Mutating a minibinder against a Myroides adenylyltransferase/cytidyltransferase family protein

The target is an adenylyltransferase/cytidyltransferase family protein from Myroides, or possibly one domain of it.

Target sequence: MKTGITFIAFDHLHAGYISMLEEAKSQCDYLIVGLQTNPNNKKDYKVLTPKSLVERYIQLNACKYVDEIVPYITDQDLEDIMCSFNIDVRIIGEEYKGKNFTAKSYCLKKGIEIYYNKR

Starting binder sequence: GSLISEAELARADREAEAKLEPMMERAIEKMKRWAKRPPGPPDSPEWKRRREEIREDRAMPEELLSKDYPALFAELQRRARAAGGGRD

Every structure and binding effect described here is a computer prediction, not a measurement.

The Glu17Lys + Ala80Val variant is predicted to bind about as well as the starting binder, which remains the parent sequence. In the first helix, Lys17 still touches target Val54 but loses the glutamate's hydrogen bond to the backbone of target Leu53. In the third, Val80 reaches beyond target Gln59 to Leu13, Ala62 and Cys63. The loss and gain may cancel.

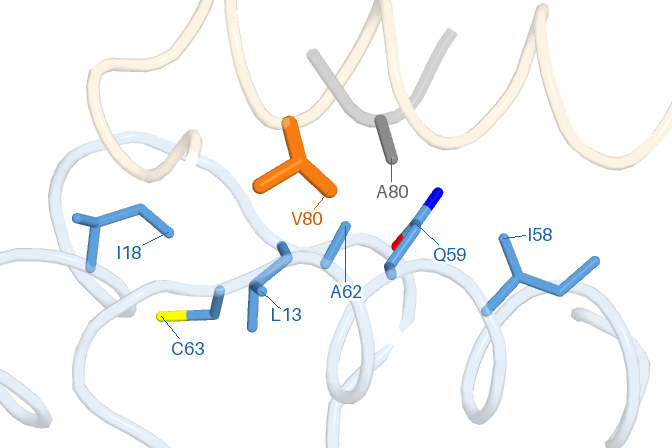
Ala80Val near target Leu13, Gln59, Ala62 and Cys63, with the old side chain gray, the new one orange and target residues blue. These views use one predicted model apiece and draw its polar contacts as dashes; some don't hold up in repeat predictions, and the text doesn't count them.

Ala27Asp + Ala80His is predicted to bind better and becomes the parent sequence. Both positions keep their target partners, Pro71 for Asp27 and Gln59 for His80. In the second helix, binder Arg51 now rests against target Tyr30, and binder Glu62 hydrogen-bonds to target Asn61. The benefit may be indirect, and neither mutation can be credited alone.

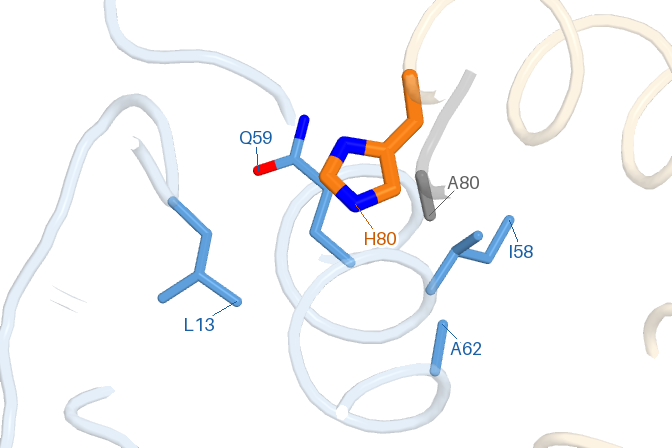
Ala80His near target Ile58, Gln59 and Ala62.

Trp34Arg + His80Arg leaves predicted binding essentially unchanged and is not kept. Binder Trp34 lies against target Ser84 and Phe85, whereas arginine only grazes Ser84. Arg80 adds target Ala62 to its contact with Gln59, and binder Glu17 and Glu21 gain hydrogen bonds to target Asn38, perhaps making up for the lost aromatic packing.

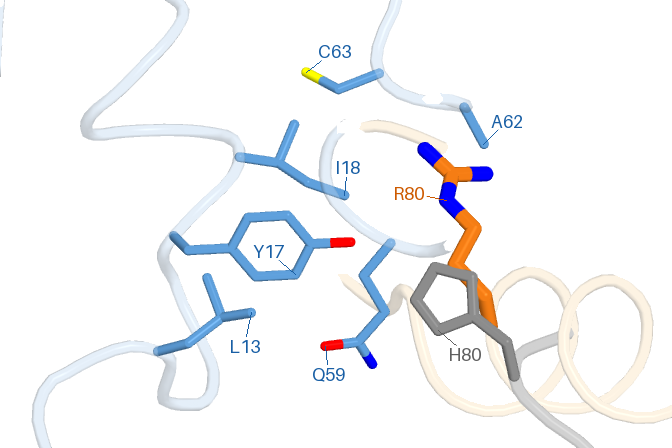
His80Arg near target Gln59, Ala62 and Cys63.

Asp13Tyr + Lys32Tyr is expected to be a far weaker binder and is discarded. In the parent's first helix, Asp13 hydrogen-bonds to target Ser52, while Lys32 only brushes target Asp77 and Asp80. The variant cannot be placed reliably on the target, so its contacts are unknown. A bulky ring may fit poorly where the small carboxylate was, but either mutation could be responsible.

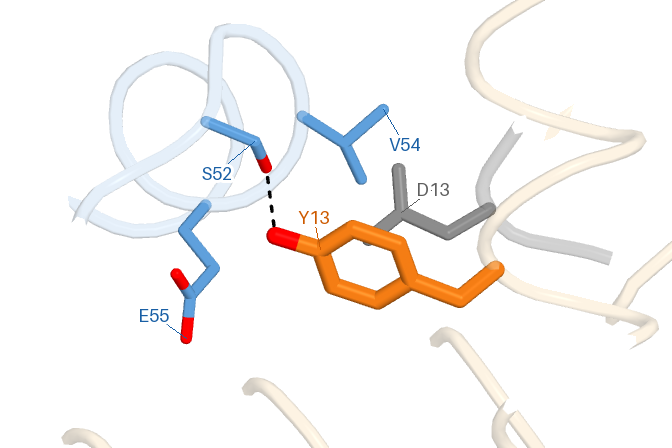
Asp13Tyr with target Ser52, Val54 and Glu55.

Glu17Ile + Met24Phe is a poorer predicted binder, so the parent sequence stands. Ile17 touches target Ser52, but its hydrocarbon side chain cannot hydrogen-bond to the Leu53 backbone. Phe24 keeps the methionine's contacts with target Leu53, Tyr57 and Pro71 and adds Thr37. The lost bond may matter, or a rigid ring may suit this patch less well than a flexible chain.

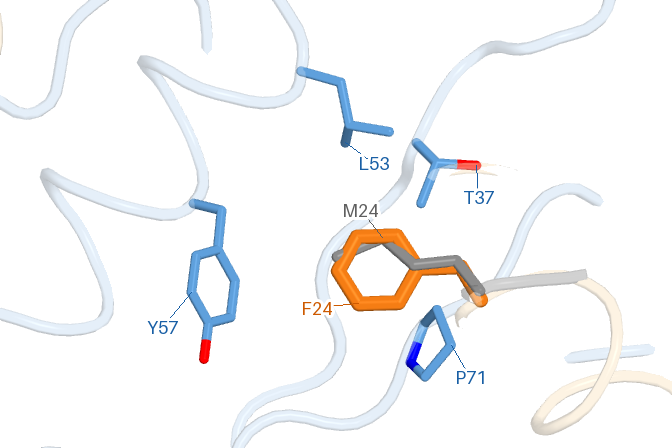
Met24Phe among target Thr37, Leu53, Tyr57 and Pro71.

Glu17Ala + Met31Lys is predicted to bind more weakly and is dropped. Ala17 gives up both the hydrogen bond and the packing with target Leu53. Lys31, also in the first helix, preserves the methionine's contacts with target Ile81 and Phe85 and its backbone hydrogen bond to Ser84. However, it brings a charge beside nonpolar side chains, which probably carries a cost in lost hydration.

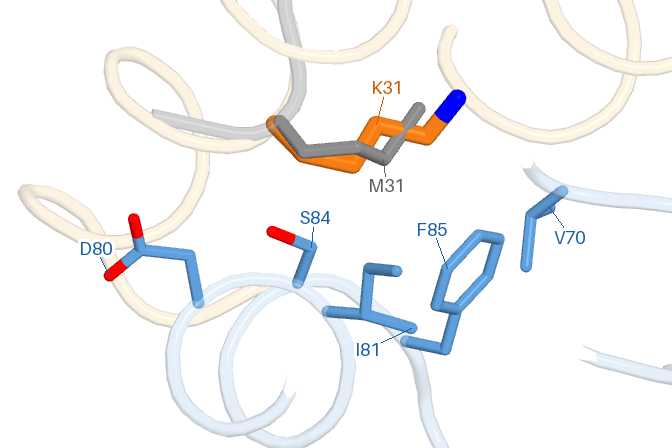
Met31Lys beside target Ile81, Ser84 and Phe85.

Leu20Met + Arg58Leu is predicted to bind far worse and is set aside. In the parent, Leu20 sits against target Leu53 and Val54. Arg58, in the second helix, forms a web of hydrogen bonds involving target Asn61 and the backbone of Val66 and Asp67. A leucine side chain can donate none of these, making their loss a plausible cause, although the variant yields no dependable model of the complex.

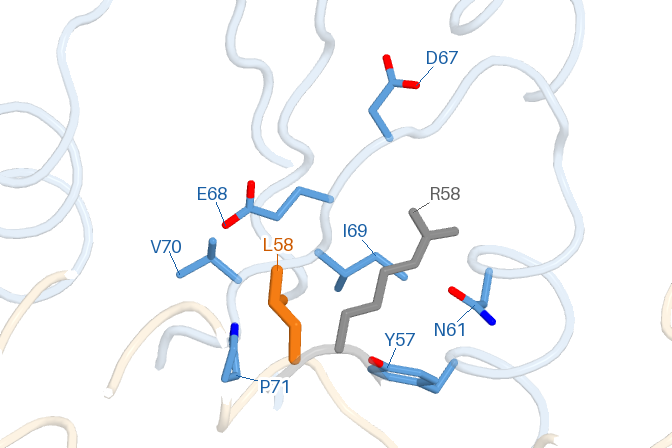
Arg58Leu with target Tyr57, Asn61, Asp67 and Glu68.

Ala16Asn + Ala83Leu is expected to hurt greatly and is not carried forward. Both alanines lie at the fringe of the interface. Asn16 presses closer to target Val54, while Leu83, in the third helix, skims target Leu13, Ala15, Ile18 and Gln59. Hydrogen bonds from binder Glu17 to target Leu53 and from binder Arg58 to target Asn61 disappear, suggesting that the added bulk shifts the binder.

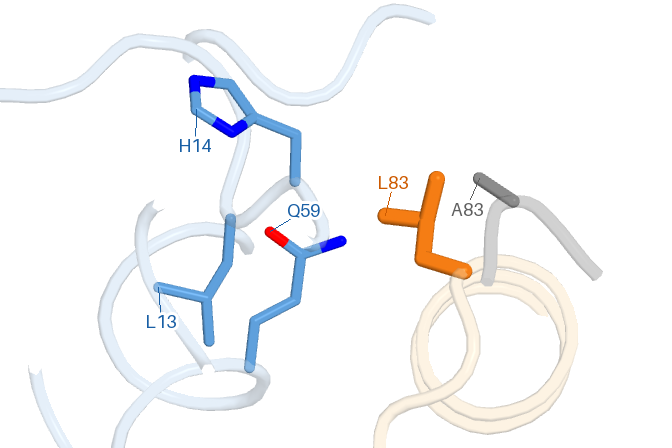
Ala83Leu near target Leu13, His14 and Gln59, with the old binder overlaid on the new pose.

Glu17Asp + Leu76Arg is expected to be a weaker binder, leaving the parent sequence in place. The local contacts do not explain this: Asp17 hydrogen-bonds to the target backbone at Val54 as well as Leu53, and Arg76 keeps the leucine's contacts while adding a salt bridge to target Glu55. Farther away, binder Trp34 loses its hold on target Ser84 and Phe85, which may outweigh those gains.

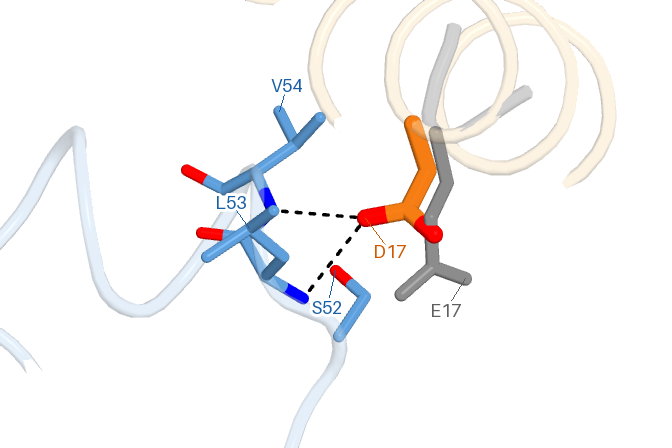
Glu17Asp beside target Ser52, Leu53 and Val54.

Ala16Glu + Asp88Tyr is a much poorer predicted binder and is discarded. Glu16 leans on target Val54, and Tyr88 brings the previously unengaged last residue onto target Ile18. Meanwhile, binder Leu65 and Leu76 lose contact with target Val54 and Ile58, respectively. Both variants that enlarge Ala16 fare badly, hinting at limited room there, though neither isolates that mutation.

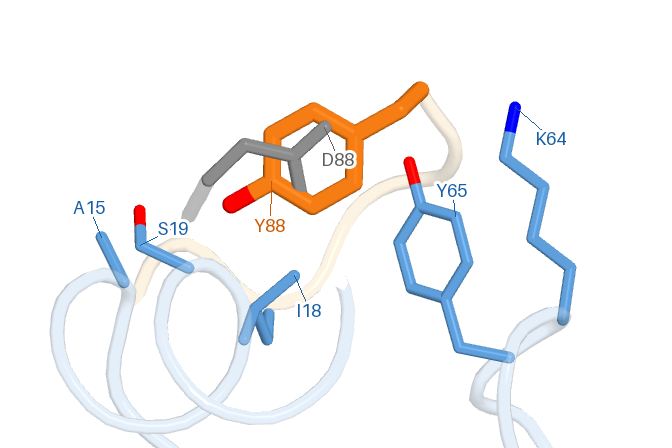
Asp88Tyr near target Ile18, Lys64 and Tyr65, with the old binder overlaid on the new pose.

Pro41Leu + Gln77Glu is predicted to bind worse and is not kept. Leu41, in a binder loop, loses the proline's slight contact with target Asn86, while Glu77 settles against target Ile58, which the glutamine only grazed. Binder Trp34 also parts from target Phe85. Removing proline may loosen the loop, and a carboxylate may be a poor neighbor for isoleucine.

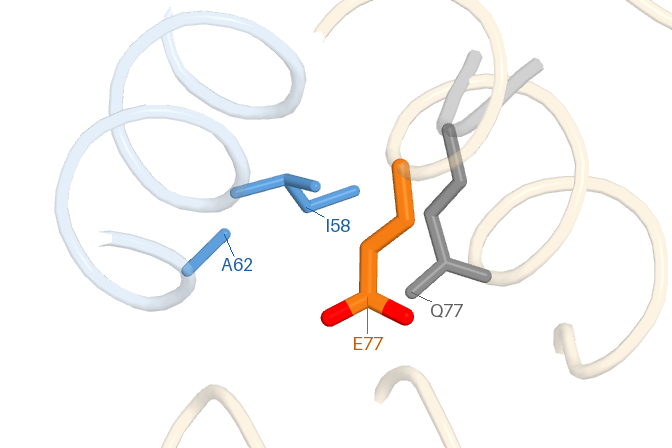
Gln77Glu near target Ile58 and Ala62.

Ala35Tyr + Glu62Ser + Arg87Leu is predicted to bind much more weakly and is dropped. Ala35 nestles against target Asp80 and makes a backbone hydrogen bond to Ser84, but tyrosine scarcely meets either, perhaps because it is too large to sit so close. Ser62 loses the hydrogen bond to target Asn61, and Leu87 loses a faint contact with target Ile18. Each may contribute.

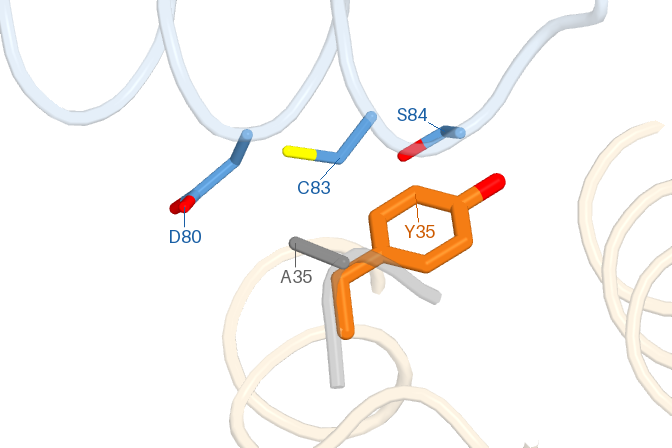
Ala35Tyr beside target Asp80, Cys83 and Ser84.

Lys30Arg + Pro61Ala + His80Met is expected to be a stronger binder and becomes the parent sequence. Position 30 has no lasting target contact before or after, and Ala61 rests on target Tyr57 as proline did. Met80 extends beyond target Gln59 to Ile18, Ala62 and Cys63. This broader nonpolar contact may help, as may replacing a proline within the second helix, but the effects cannot be separated.

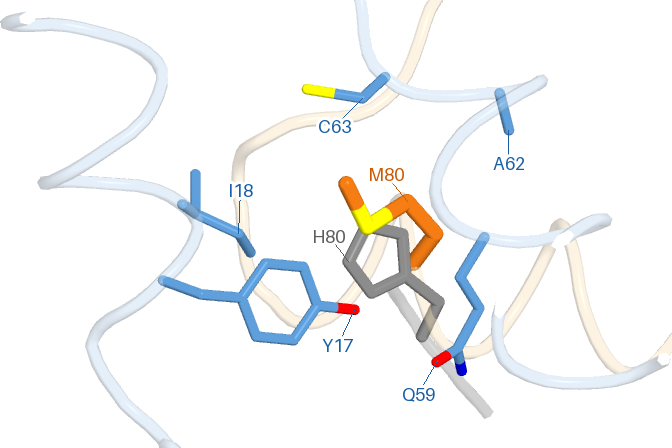
His80Met among target Ile18, Gln59, Ala62 and Cys63, with the old binder overlaid on the new pose.

Trp34Leu + Arg87Trp is a far poorer predicted binder than this parent and is set aside. Leu34 hardly reaches target Ser84 and no longer covers Phe85. In this parent's tail, Arg87 hydrogen-bonds to the target backbone at Asn61, Cys63 and Val66, whereas tryptophan finds no stable partner. Losing aromatic packing and a polar anchor together probably explains the decline.

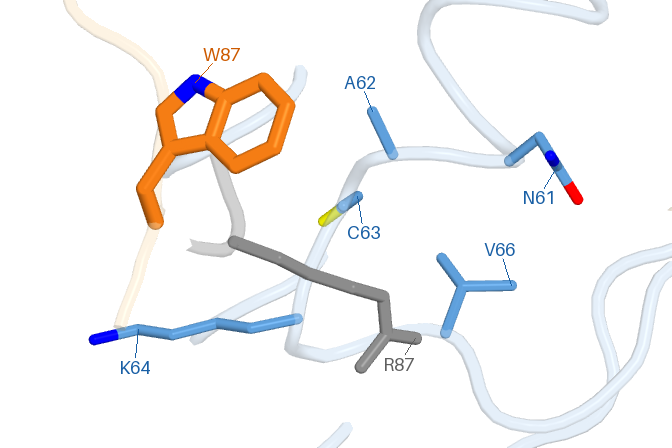
Arg87Trp near target Asn61, Cys63, Lys64 and Val66.

Leu76Phe + Met80His is predicted to bind more tightly and becomes the parent sequence. Phe76 adds target Val54 to the leucine's contacts with Glu55 and Ile58. His80 keeps the methionine's partners and hydrogen-bonds to target Tyr17 and the Ala62 backbone, while binder Arg79 gains a salt bridge to target Glu55. Histidine here previously engaged only target Gln59, so its fit seems to depend on the surrounding sequence.

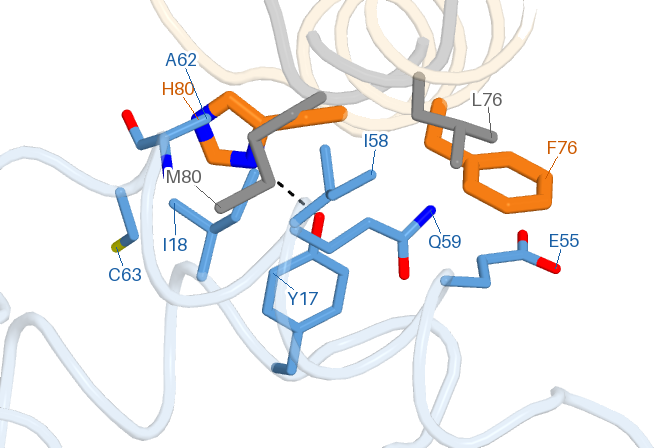
Leu76Phe + Met80His near target Tyr17, Glu55, Ile58, Gln59 and Ala62.

Glu17Arg + Glu21Arg + Asp88Ser is expected to make little difference to binding, and the parent sequence is retained. The arginines lose the glutamates' hydrogen bonds to target Asn38, though Arg17 lies along target Leu53 and Val54. Ser88 gives up a salt bridge to target Lys64. These polar contacts appear dispensable, possibly because water replaces them readily.

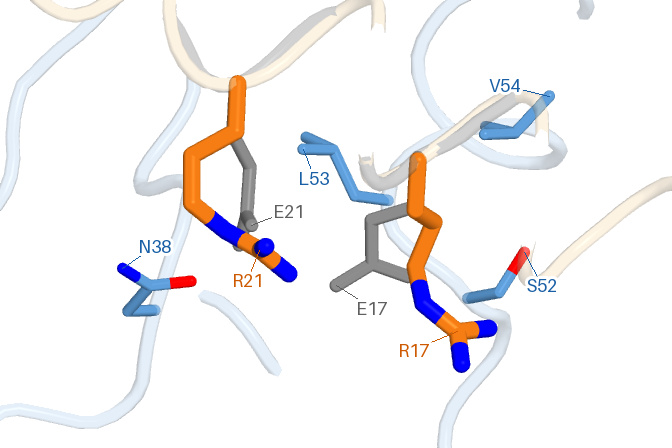
Glu17Arg + Glu21Arg near target Asn38, Leu53 and Val54.

The best design overall carries Ala27Asp + Lys30Arg + Pro61Ala + Leu76Phe + Ala80His. It is predicted to bind far better than the starting binder, with a confidently modelled interface.

Final binder sequence: GSLISEAELARADREAEAKLEPMMERDIERMKRWAKRPPGPPDSPEWKRRREEIREDRAMAEELLSKDYPALFAEFQRRHRAAGGGRD

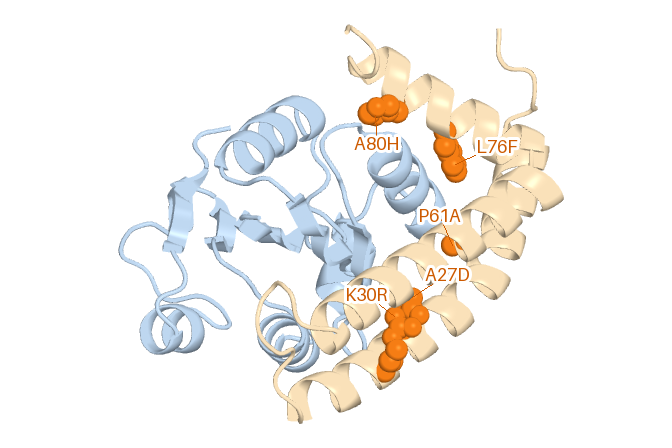
The whole final complex, with the target pale blue, the binder pale orange and side chains that differ from the start as orange spheres.

The predictions favor a binder that covers the target's nonpolar patches, although every variant combines mutations, so preferences at single positions are inferences. Binder Leu20, Met24, Ala61 and Leu65 gather around target Tyr57, while binder Met31, Trp34, Trp47 and Ile54 surround target Phe85. In the third helix, the favored pairing is an aromatic Phe76 against target Val54 and Ile58 with a His80 that both packs and hydrogen-bonds near target Tyr17 and Ala62. Among polar side chains, Arg58 looks worth keeping for its bonds to the target backbone, as may Asp13 and Arg87, whereas position 17 tolerates long side chains of either charge.

The predictions disfavor variants that enlarge the binder's alanines at 16, 35 or 83, put a charge at 31, 76 or 77, or exchange those polar anchors for hydrophobic or aromatic side chains. A new local contact is not expected to help if it comes at the expense of the fit across the rest of the interface.